Mutations in a minibinder against a Bacillota DUF6935 domain-containing protein

Target sequence: MSEITLNNLPKTLDELKAMPQAALTVPEEVAALTVAALALYPENPAETEKMLDFLRGPRPLNGIDKQFIRDRFRGKEYLMRSYLVGSTPENNYTPVQPYRVTVSENNYSRTQFVDGYLTLYVACSGADSPRPLKLRNKPSTGQWFLWEQQLLTGIRIPQVADPWA

Starting binder sequence: RRLSRDELKEEIRELKEEMEEIDDEDEYYEAFLEYWDIAEQFRDKLEEEDEEDLAELIELYEEVQDEEDELIELMDELYRRRRRRR

The two are predicted to dock like this:
């Protein structure tokens, strides 16, 4: 289990690239940067897409990927705050500072490692189980790139948005 | 060996049905990784065939997305069952 501290949440691709984790050589850091990139989506979808293209390296988003993300975020500006330590449905997913992302492995995280894939799990205050994302290694540089993510599904609405709360 | 989009969709459906019967958390996570590889192949196949019938492609994509949502919700349920035994 790793806790990754994000000094800020980037608002531009240049800010993301300036972060210490942007070398992409530590897979847990790539998971945390993915959380940071997606956190911008409600404010600036186009910039999030540029950030995700950076994190995905030689495999930029296609139209199906963009539709998936757009559909998942519809009406759910709170989604990515749920991955930041201190957030709860009861506090409108308001994290504590400094921003931190908790990343872990399970017994199956490395079953595809010989093929260059690693599956990591990100703790979420709005779901009962941590959410997976898959990374791919580029052996020539030692970098890890975002391959697939399932961070946008099944996150409980915050208490302030629940009419029956 | 490359499967057709219809073959991939059928595999996705079959894996989901099998996963709905899995009662063991570790077995479920292993099956989820297999499902995820096939769902990725399906999405890549849709992108290759995006010019023939856009409405049909979007509908197929949405069906696979709905199945992924259900599998994530089952993951939550199995995780909760584990917690009750504590």
């Amino acid at each position: 289990m790793s806790e990754i501290t994000l000094n800020n949440l980037p608002k531009t691709l240049d800010e993301l690239k300036a972060m210490p984790q942007a070398a992409l050589t530590v897979p847990e850091e790539v998971a945390a940067l993915t959380v940071a990139a997606l956190a911008l989506y409600p404010e600036n979808p186009a910039e999030t897409e540029k950030m995700l293209d950076f994190l995905r390296g030689p495999r930029p988003l296609n139209g199906i990927d963009k539709q998936f993300i757009r559909d998942r975020f519809r009406g759910k500006e709170y989604l990515m705050r749920s991955y930041l330590v201190g957030s709860t449905p009861e506090n409108n997913y308001t994290p504590v500072q400094p921003y931190r992302v908790t990343v872990s492995e399970n017994n199956y995280s490395r079953t595809q490692f010989v093929d260059g894939y690693l599956t990591l799990y990100v703790a979420c205050s709005g779901a009962d189980s941590p959410r997976p994302l898959k990374l791919r290694n580029k052996p020539s540089t030692g970098q890890w790139f975002l391959w697939e993510q399932q961070l946008l599904t099944g996150i409980r609405i915050p208490q302030v948005a629940d009419p029956w709360a | 060996r490359r499967l057709s989009r219809d073959e991939l969709k059928e595999e996705i459906r079959e894996l989901k049905e099998e996963m709905e019967e899995i009662d063991d958390e570790d077995e479920y996570y292993e099956a989820f990784l297999e499902y995820w590889d096939i769902a990725e192949q399906f999405r890549d196949k849709l992108e290759e065939e995006d010019e023939e019938d856009l409405a049909e492609l979007i509908e197929l994509y949405e069906e696979v997305q709905d199945e992924e949502d259900e599998l994530i919700e089952l993951m939550d349920e199995l995780y909760r069952r584990r917690r009750r035994r504590r």

The site on the target, a DUF6935 domain-containing protein, spans strands carrying T119, R131, P132, K134 and E148, a helical stretch with I64, F68, D71 and R72, and loops bearing Y108, D128, S129 and T153. The 86-residue binder meets it with helices 2 and 3. Every structure and binding effect described here is predicted by computation, not measured. Each design mutates the current lead, initially the starting binder.

The first design combines E30D and I72K, and it scores below the start. On helix 2, the shorter D30 loses contact with target Y108. On helix 3, I72 lies against target R131, Q150 and T153, whereas K72, in a shifted pose, pairs with target D65 near the like charge of R59. Binder Y29, F32 and L33 also lose packing. Either mutation could be responsible.

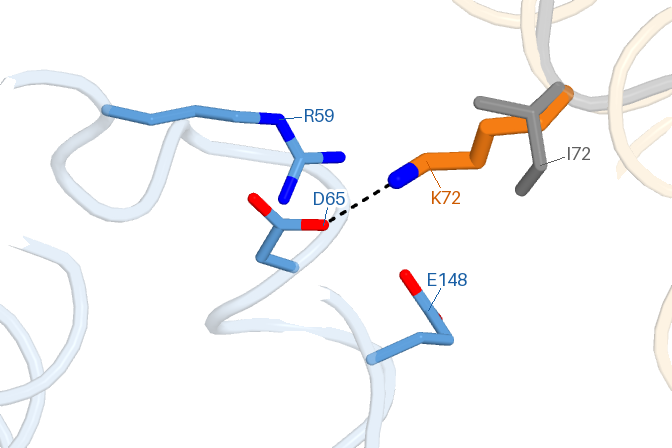
I72K near target R59, D65 and E148, with the old binder laid onto the new pose, the old side chain gray, the new one orange and target residues blue. Dashes in these pictures mark polar contacts in a single prediction; the description keeps to bonds found in a majority of the models.

With D76Y on helix 3, predicted affinity falls sharply. The aspartate hydrogen-bonds to the backbone and side chain of target S129 and forms a salt bridge with R131. The mutant cannot be placed reliably, which suggests that a bulky, neutral ring cannot replace this compact charged anchor.

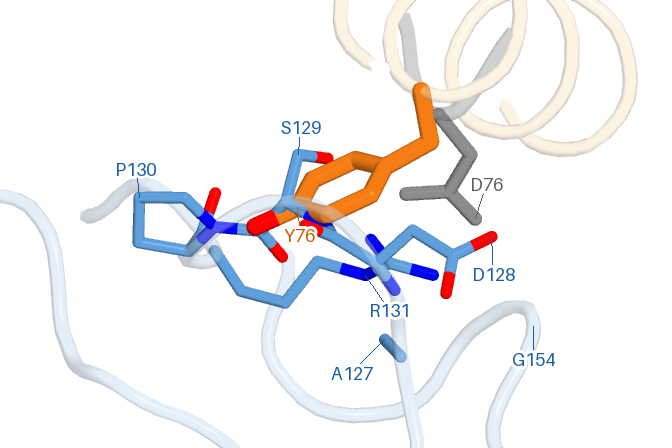
D76Y laid onto the earlier pose, beside target D128, S129 and R131.

W36F, on helix 2, is far inferior by the score. Tryptophan spans target P132, L133, K134 and E148 through Q150, while phenylalanine reaches only K134, E148 and Q150. Binder Y29 also leaves target Y121. The broader indole ring appears necessary to cover these strands.

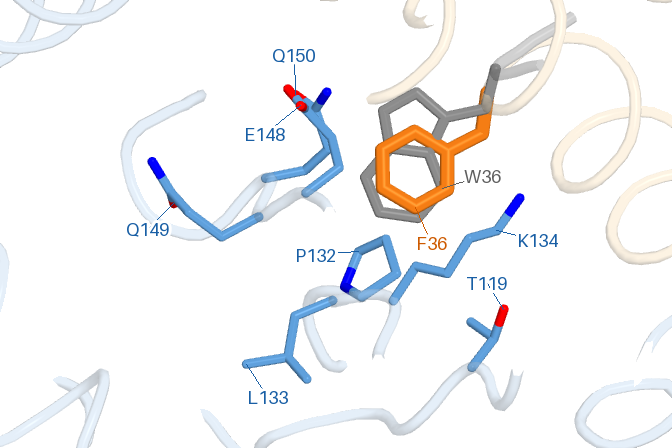
W36F among target P132, L133, K134, E148, Q149 and Q150.

I58Q leaves predicted affinity essentially unchanged. The helix 3 isoleucine only grazes target Q67, and glutamine hydrogen-bonds to it. That bond may merely replace bonds to water, and the mutation is not kept.

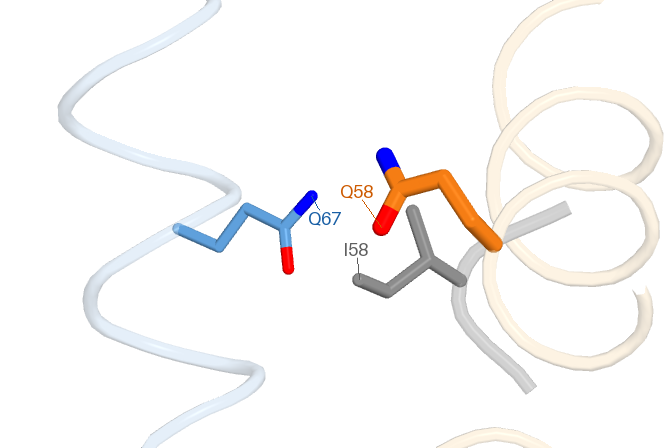
I58Q beside target Q67.

A design with D26Y and E47T is much less likely to bind, by the model. The original residues lie at opposite ends of helix 2's contact face, D26 against target Y108 and E47 against target N62. No dependable pose emerges, so the contacts cannot show which change matters.

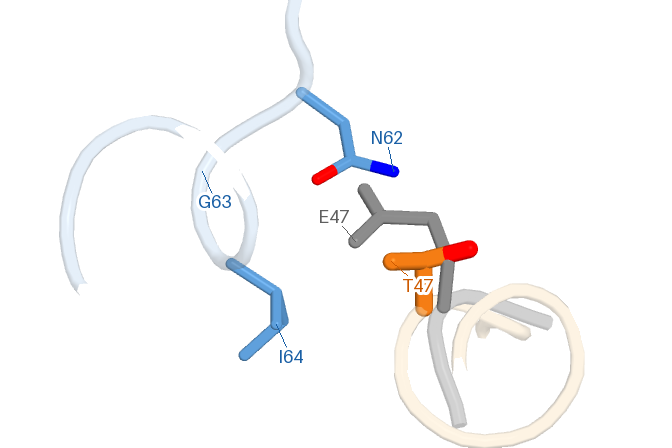
E47T near target N62, G63 and I64.

For M75L on helix 3, the predicted effect is negative. Methionine brushes target S129 and P130, whereas leucine rests against S129, and binder R83 gains a salt bridge to target D128. These apparent gains do not explain the decline.

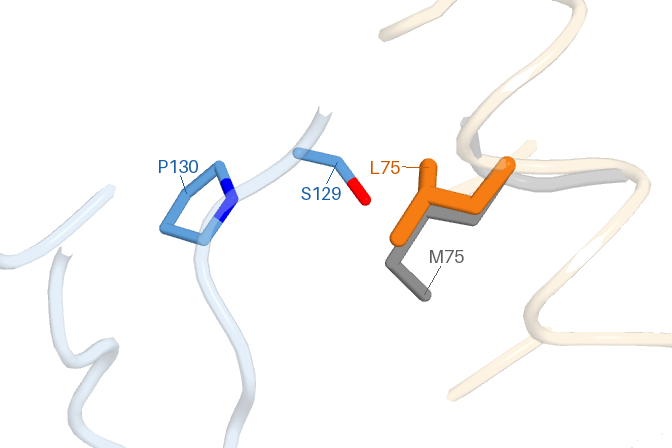
M75L beside target S129 and P130.

Together, D26E and D76E score far below the current lead. E26 stays against target Y108 and adds a backbone hydrogen bond. E76 keeps the salt bridge to target R131, but loses the hydrogen bonds to S129 and brings its charge close to target D128. The extra methylene probably spoils the fit to this loop, although D26E may contribute.

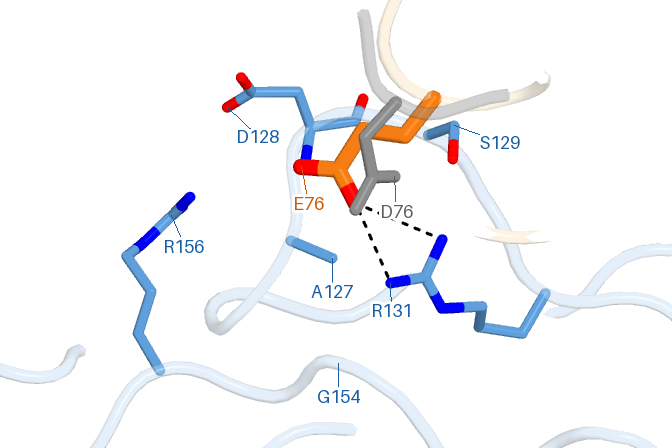
D76E among target A127, D128, S129 and R131.

When R43K accompanies D76Y, predicted affinity falls steeply. In the current lead, R43 on helix 2 touches target I64 and pairs with E148, while D76 holds target S129 and R131. The mutant has no trustworthy placement. D76Y alone behaves similarly, so little can be inferred about lysine.

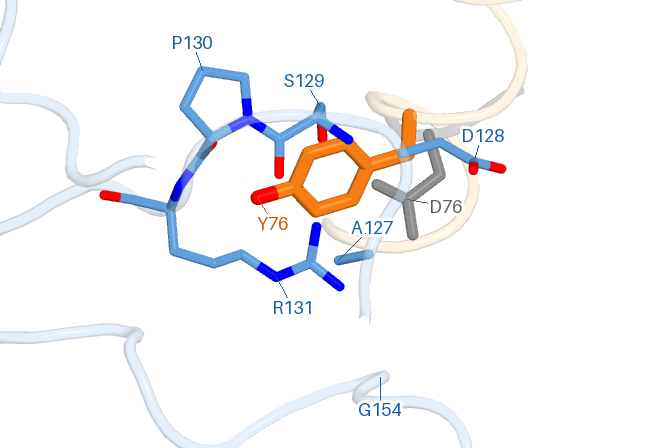
D76Y overlaid on the earlier pose, with target D128, S129, P130 and R131.

D44Y, on helix 2, scores about level with the current lead. Tyrosine gives up the salt bridge to target R59 and finds no steady partner. Binder D37 also loses its links to target Q112 and K134, and binder E40 its link to R59, so these polar contacts seem dispensable. The starting binder remains the current lead.

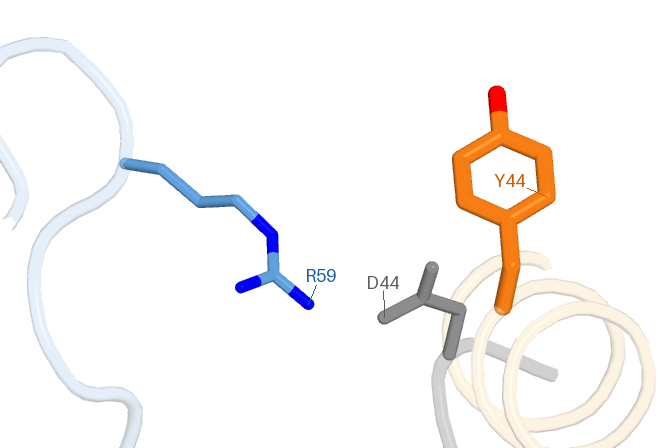
D44Y beside target R59.

The design carrying Y29L and E62Y is superior by the score and becomes the current lead. On helix 2, position 29 trades target Y121 for Y108. On helix 3, E62 sits near the like charge of target D71, whereas Y62 lies against F68 and hydrogen-bonds to D71 and the Q67 backbone. Binder D66 gains a salt bridge to target R72, and binder I58 and M75 gain packing, while D37 and E40 lose salt bridges. Replacing repulsion with aromatic contact plausibly helps, but neither mutation is tested alone.

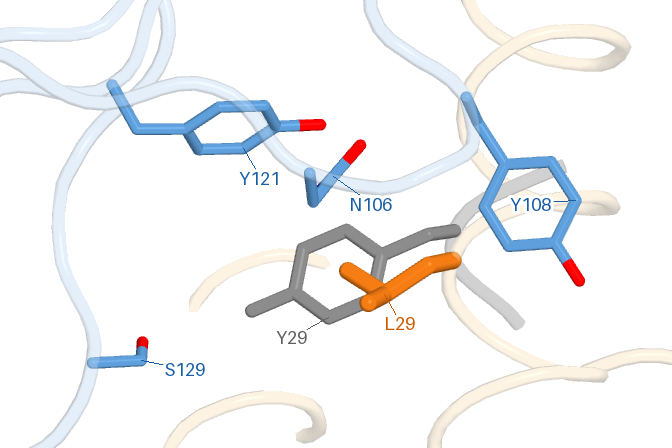
Y29L among target N106, Y108, Y121 and S129.

Adding F32A and D37Y on helix 2 has a strongly negative predicted effect. Alanine loses the phenylalanine's contact with target P132, and Y37 leans on target Q112 where aspartate makes a hydrogen bond. The bridge from binder D66 to target R72 also disappears. Lost nonpolar surface, added bulk or both could account for the drop.

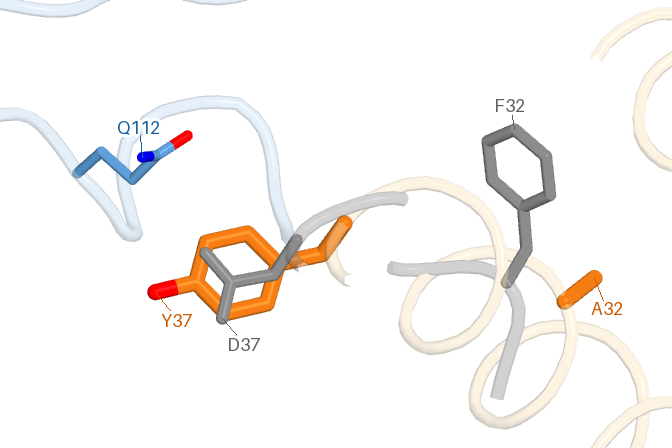
D37Y and F32A with target Q112, the old binder laid onto the new pose.

L33Y makes the binder much less likely to bind, by the model. This helix 2 leucine nestles against target Y108 and T119, but tyrosine contacts T111 instead. Nearby, binder W36 loses target Q149, and binder E40 moves its packing from target W147 to K134. The ring may be too large for the space.

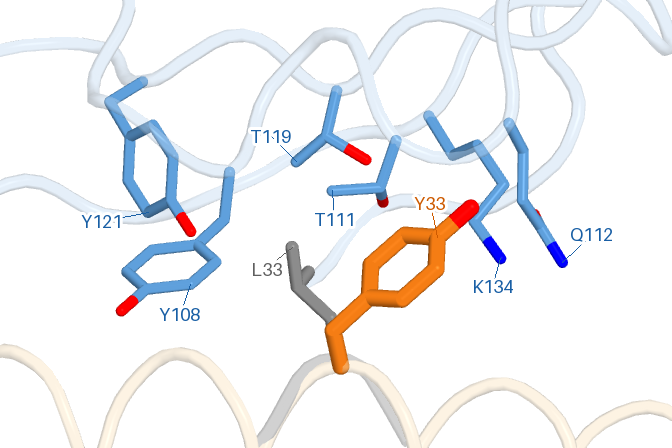
L33Y among target Y108, T111 and T119.

R80Y, on helix 3, has a neutral predicted effect and is not retained. Tyrosine still touches target D128, but the salt bridges to that residue from binder R80 and R83 are gone. Charge pairing at this edge apparently adds little.

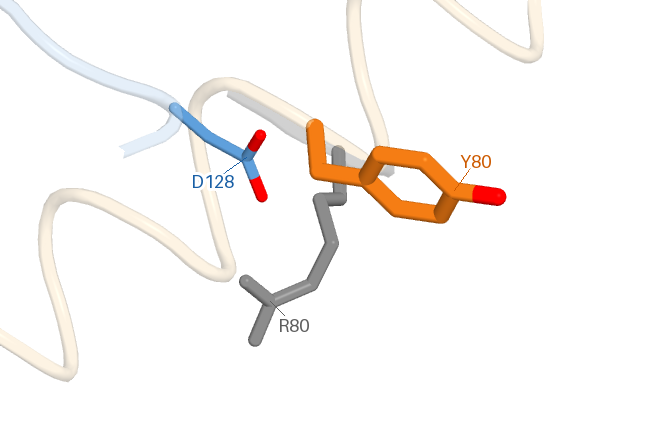
R80Y beside target D128.

With D69E on helix 3, predicted affinity rises, and the design becomes the current lead. Glutamate keeps the salt bridge to target R72 and now lies along that side chain, while still touching T153 without the former hydrogen bond. Binder Q65 and E73 gain hydrogen bonds to target Q150 and T153, respectively, though binder F32 leaves target P132. The longer reach may let the helix settle more favorably.

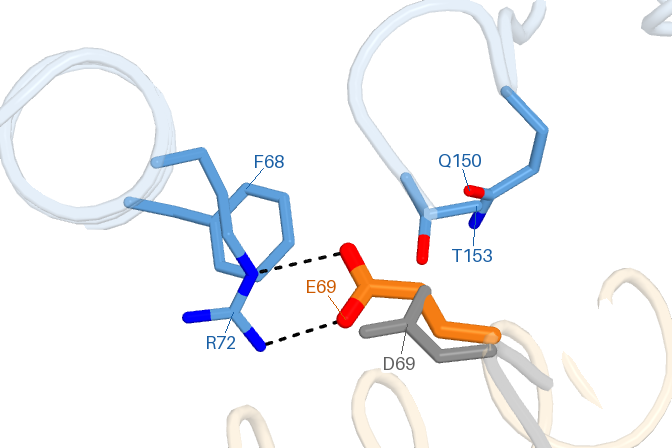
D69E among target F68, R72, Q150 and T153.

R43V scores about the same as the current lead and is not carried forward. Valine gives up the arginine's salt bridge to target E148 and makes no lasting contact, suggesting that this helix 2 ion pair is not essential.

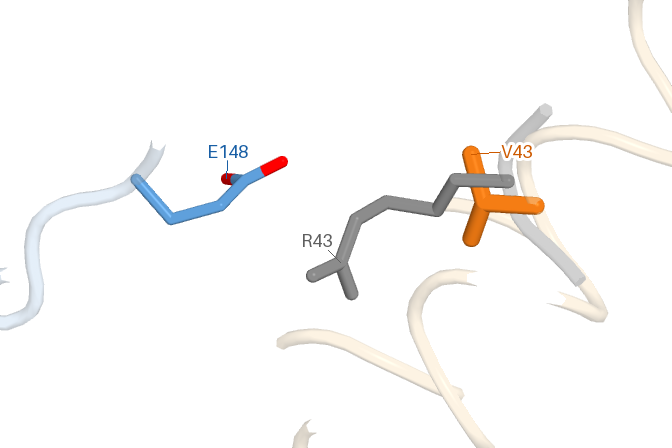
R43V beside target E148.

After R83N, predicted affinity holds steady, and the current lead stands. The arginine, late in helix 3, touches and pairs with target D128, while asparagine has no stable partner. This agrees with the tolerance seen at binder position 80.

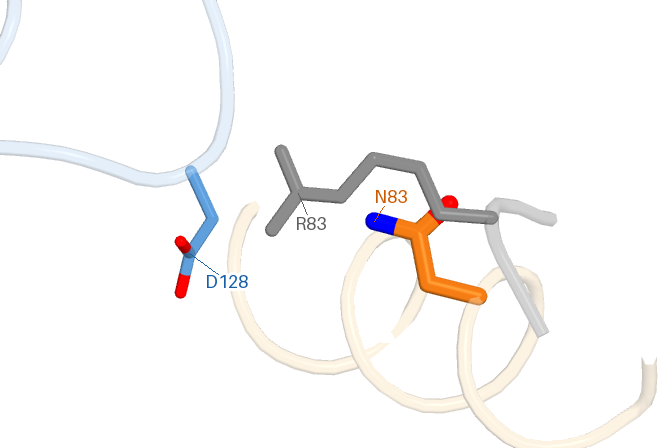
R83N beside target D128.

L33E scores above the current lead and is kept. Glutamate preserves the leucine's contacts with target Y108 and T119, reaches T111 and hydrogen-bonds to T119. Binder F32 regains target P132, L29 reaches target N106, and W36 exchanges target Q149 and Q150 for T119. A slender chain with a polar tip seems to suit a space that accommodates tyrosine poorly.

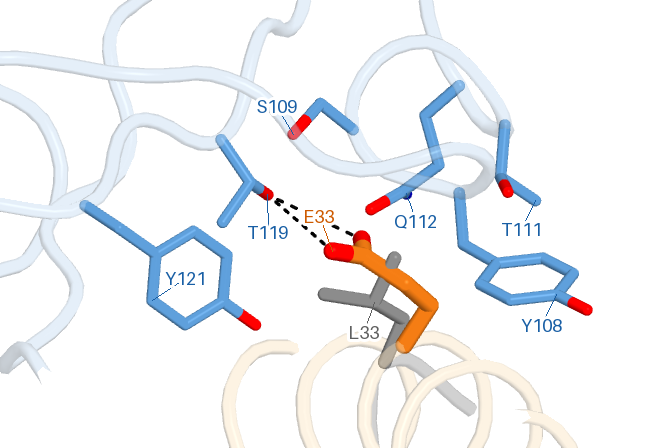
L33E among target Y108, T111 and T119.

The best design overall carries Y29L, L33E, E62Y and D69E. It scores far above the start, and its interface is predicted with confidence.

Final binder sequence: RRLSRDELKEEIRELKEEMEEIDDEDEYLEAFEEYWDIAEQFRDKLEEEDEEDLAELIELYYEVQDEEEELIELMDELYRRRRRRR

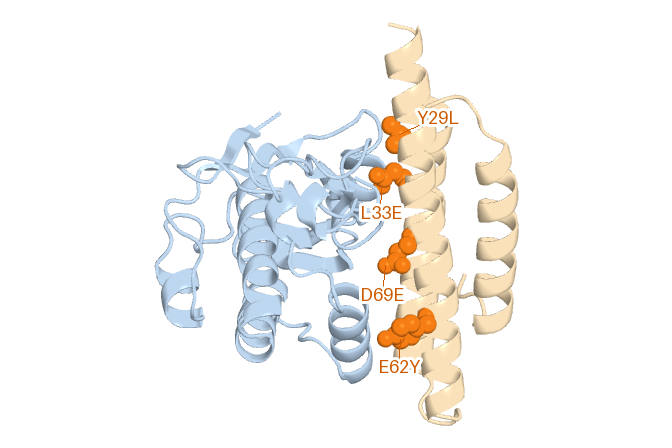
The whole final complex, with the target pale blue, the binder pale orange and side chains that differ from the start as orange spheres.

The predictions favor a binder anchored by two residues present from the outset: a broad tryptophan at 36 over target P132, L133, K134 and E148, and a short aspartate at 76 bonded to target S129 and R131. They also favor glutamate at 33, reaching target T119, and at 69, pairing with target R72. Tyrosine at 62, against target F68 and D71, and leucine at 29, against target Y108, are supported only as a pair. The salt bridges from binder positions 43, 44, 80 and 83 can each be given up at little predicted cost, and position 58 accepts glutamine.

The predictions argue against a smaller ring at binder position 36, tyrosine at 33 or 76, and leucine in place of M75. Binder D26, E30, F32, D37, E47 and I72 are reasonable to preserve, although the evidence for them comes only from double mutations. Across this site, side-chain size and reach appear to matter more to predicted affinity than the mere presence of a salt bridge.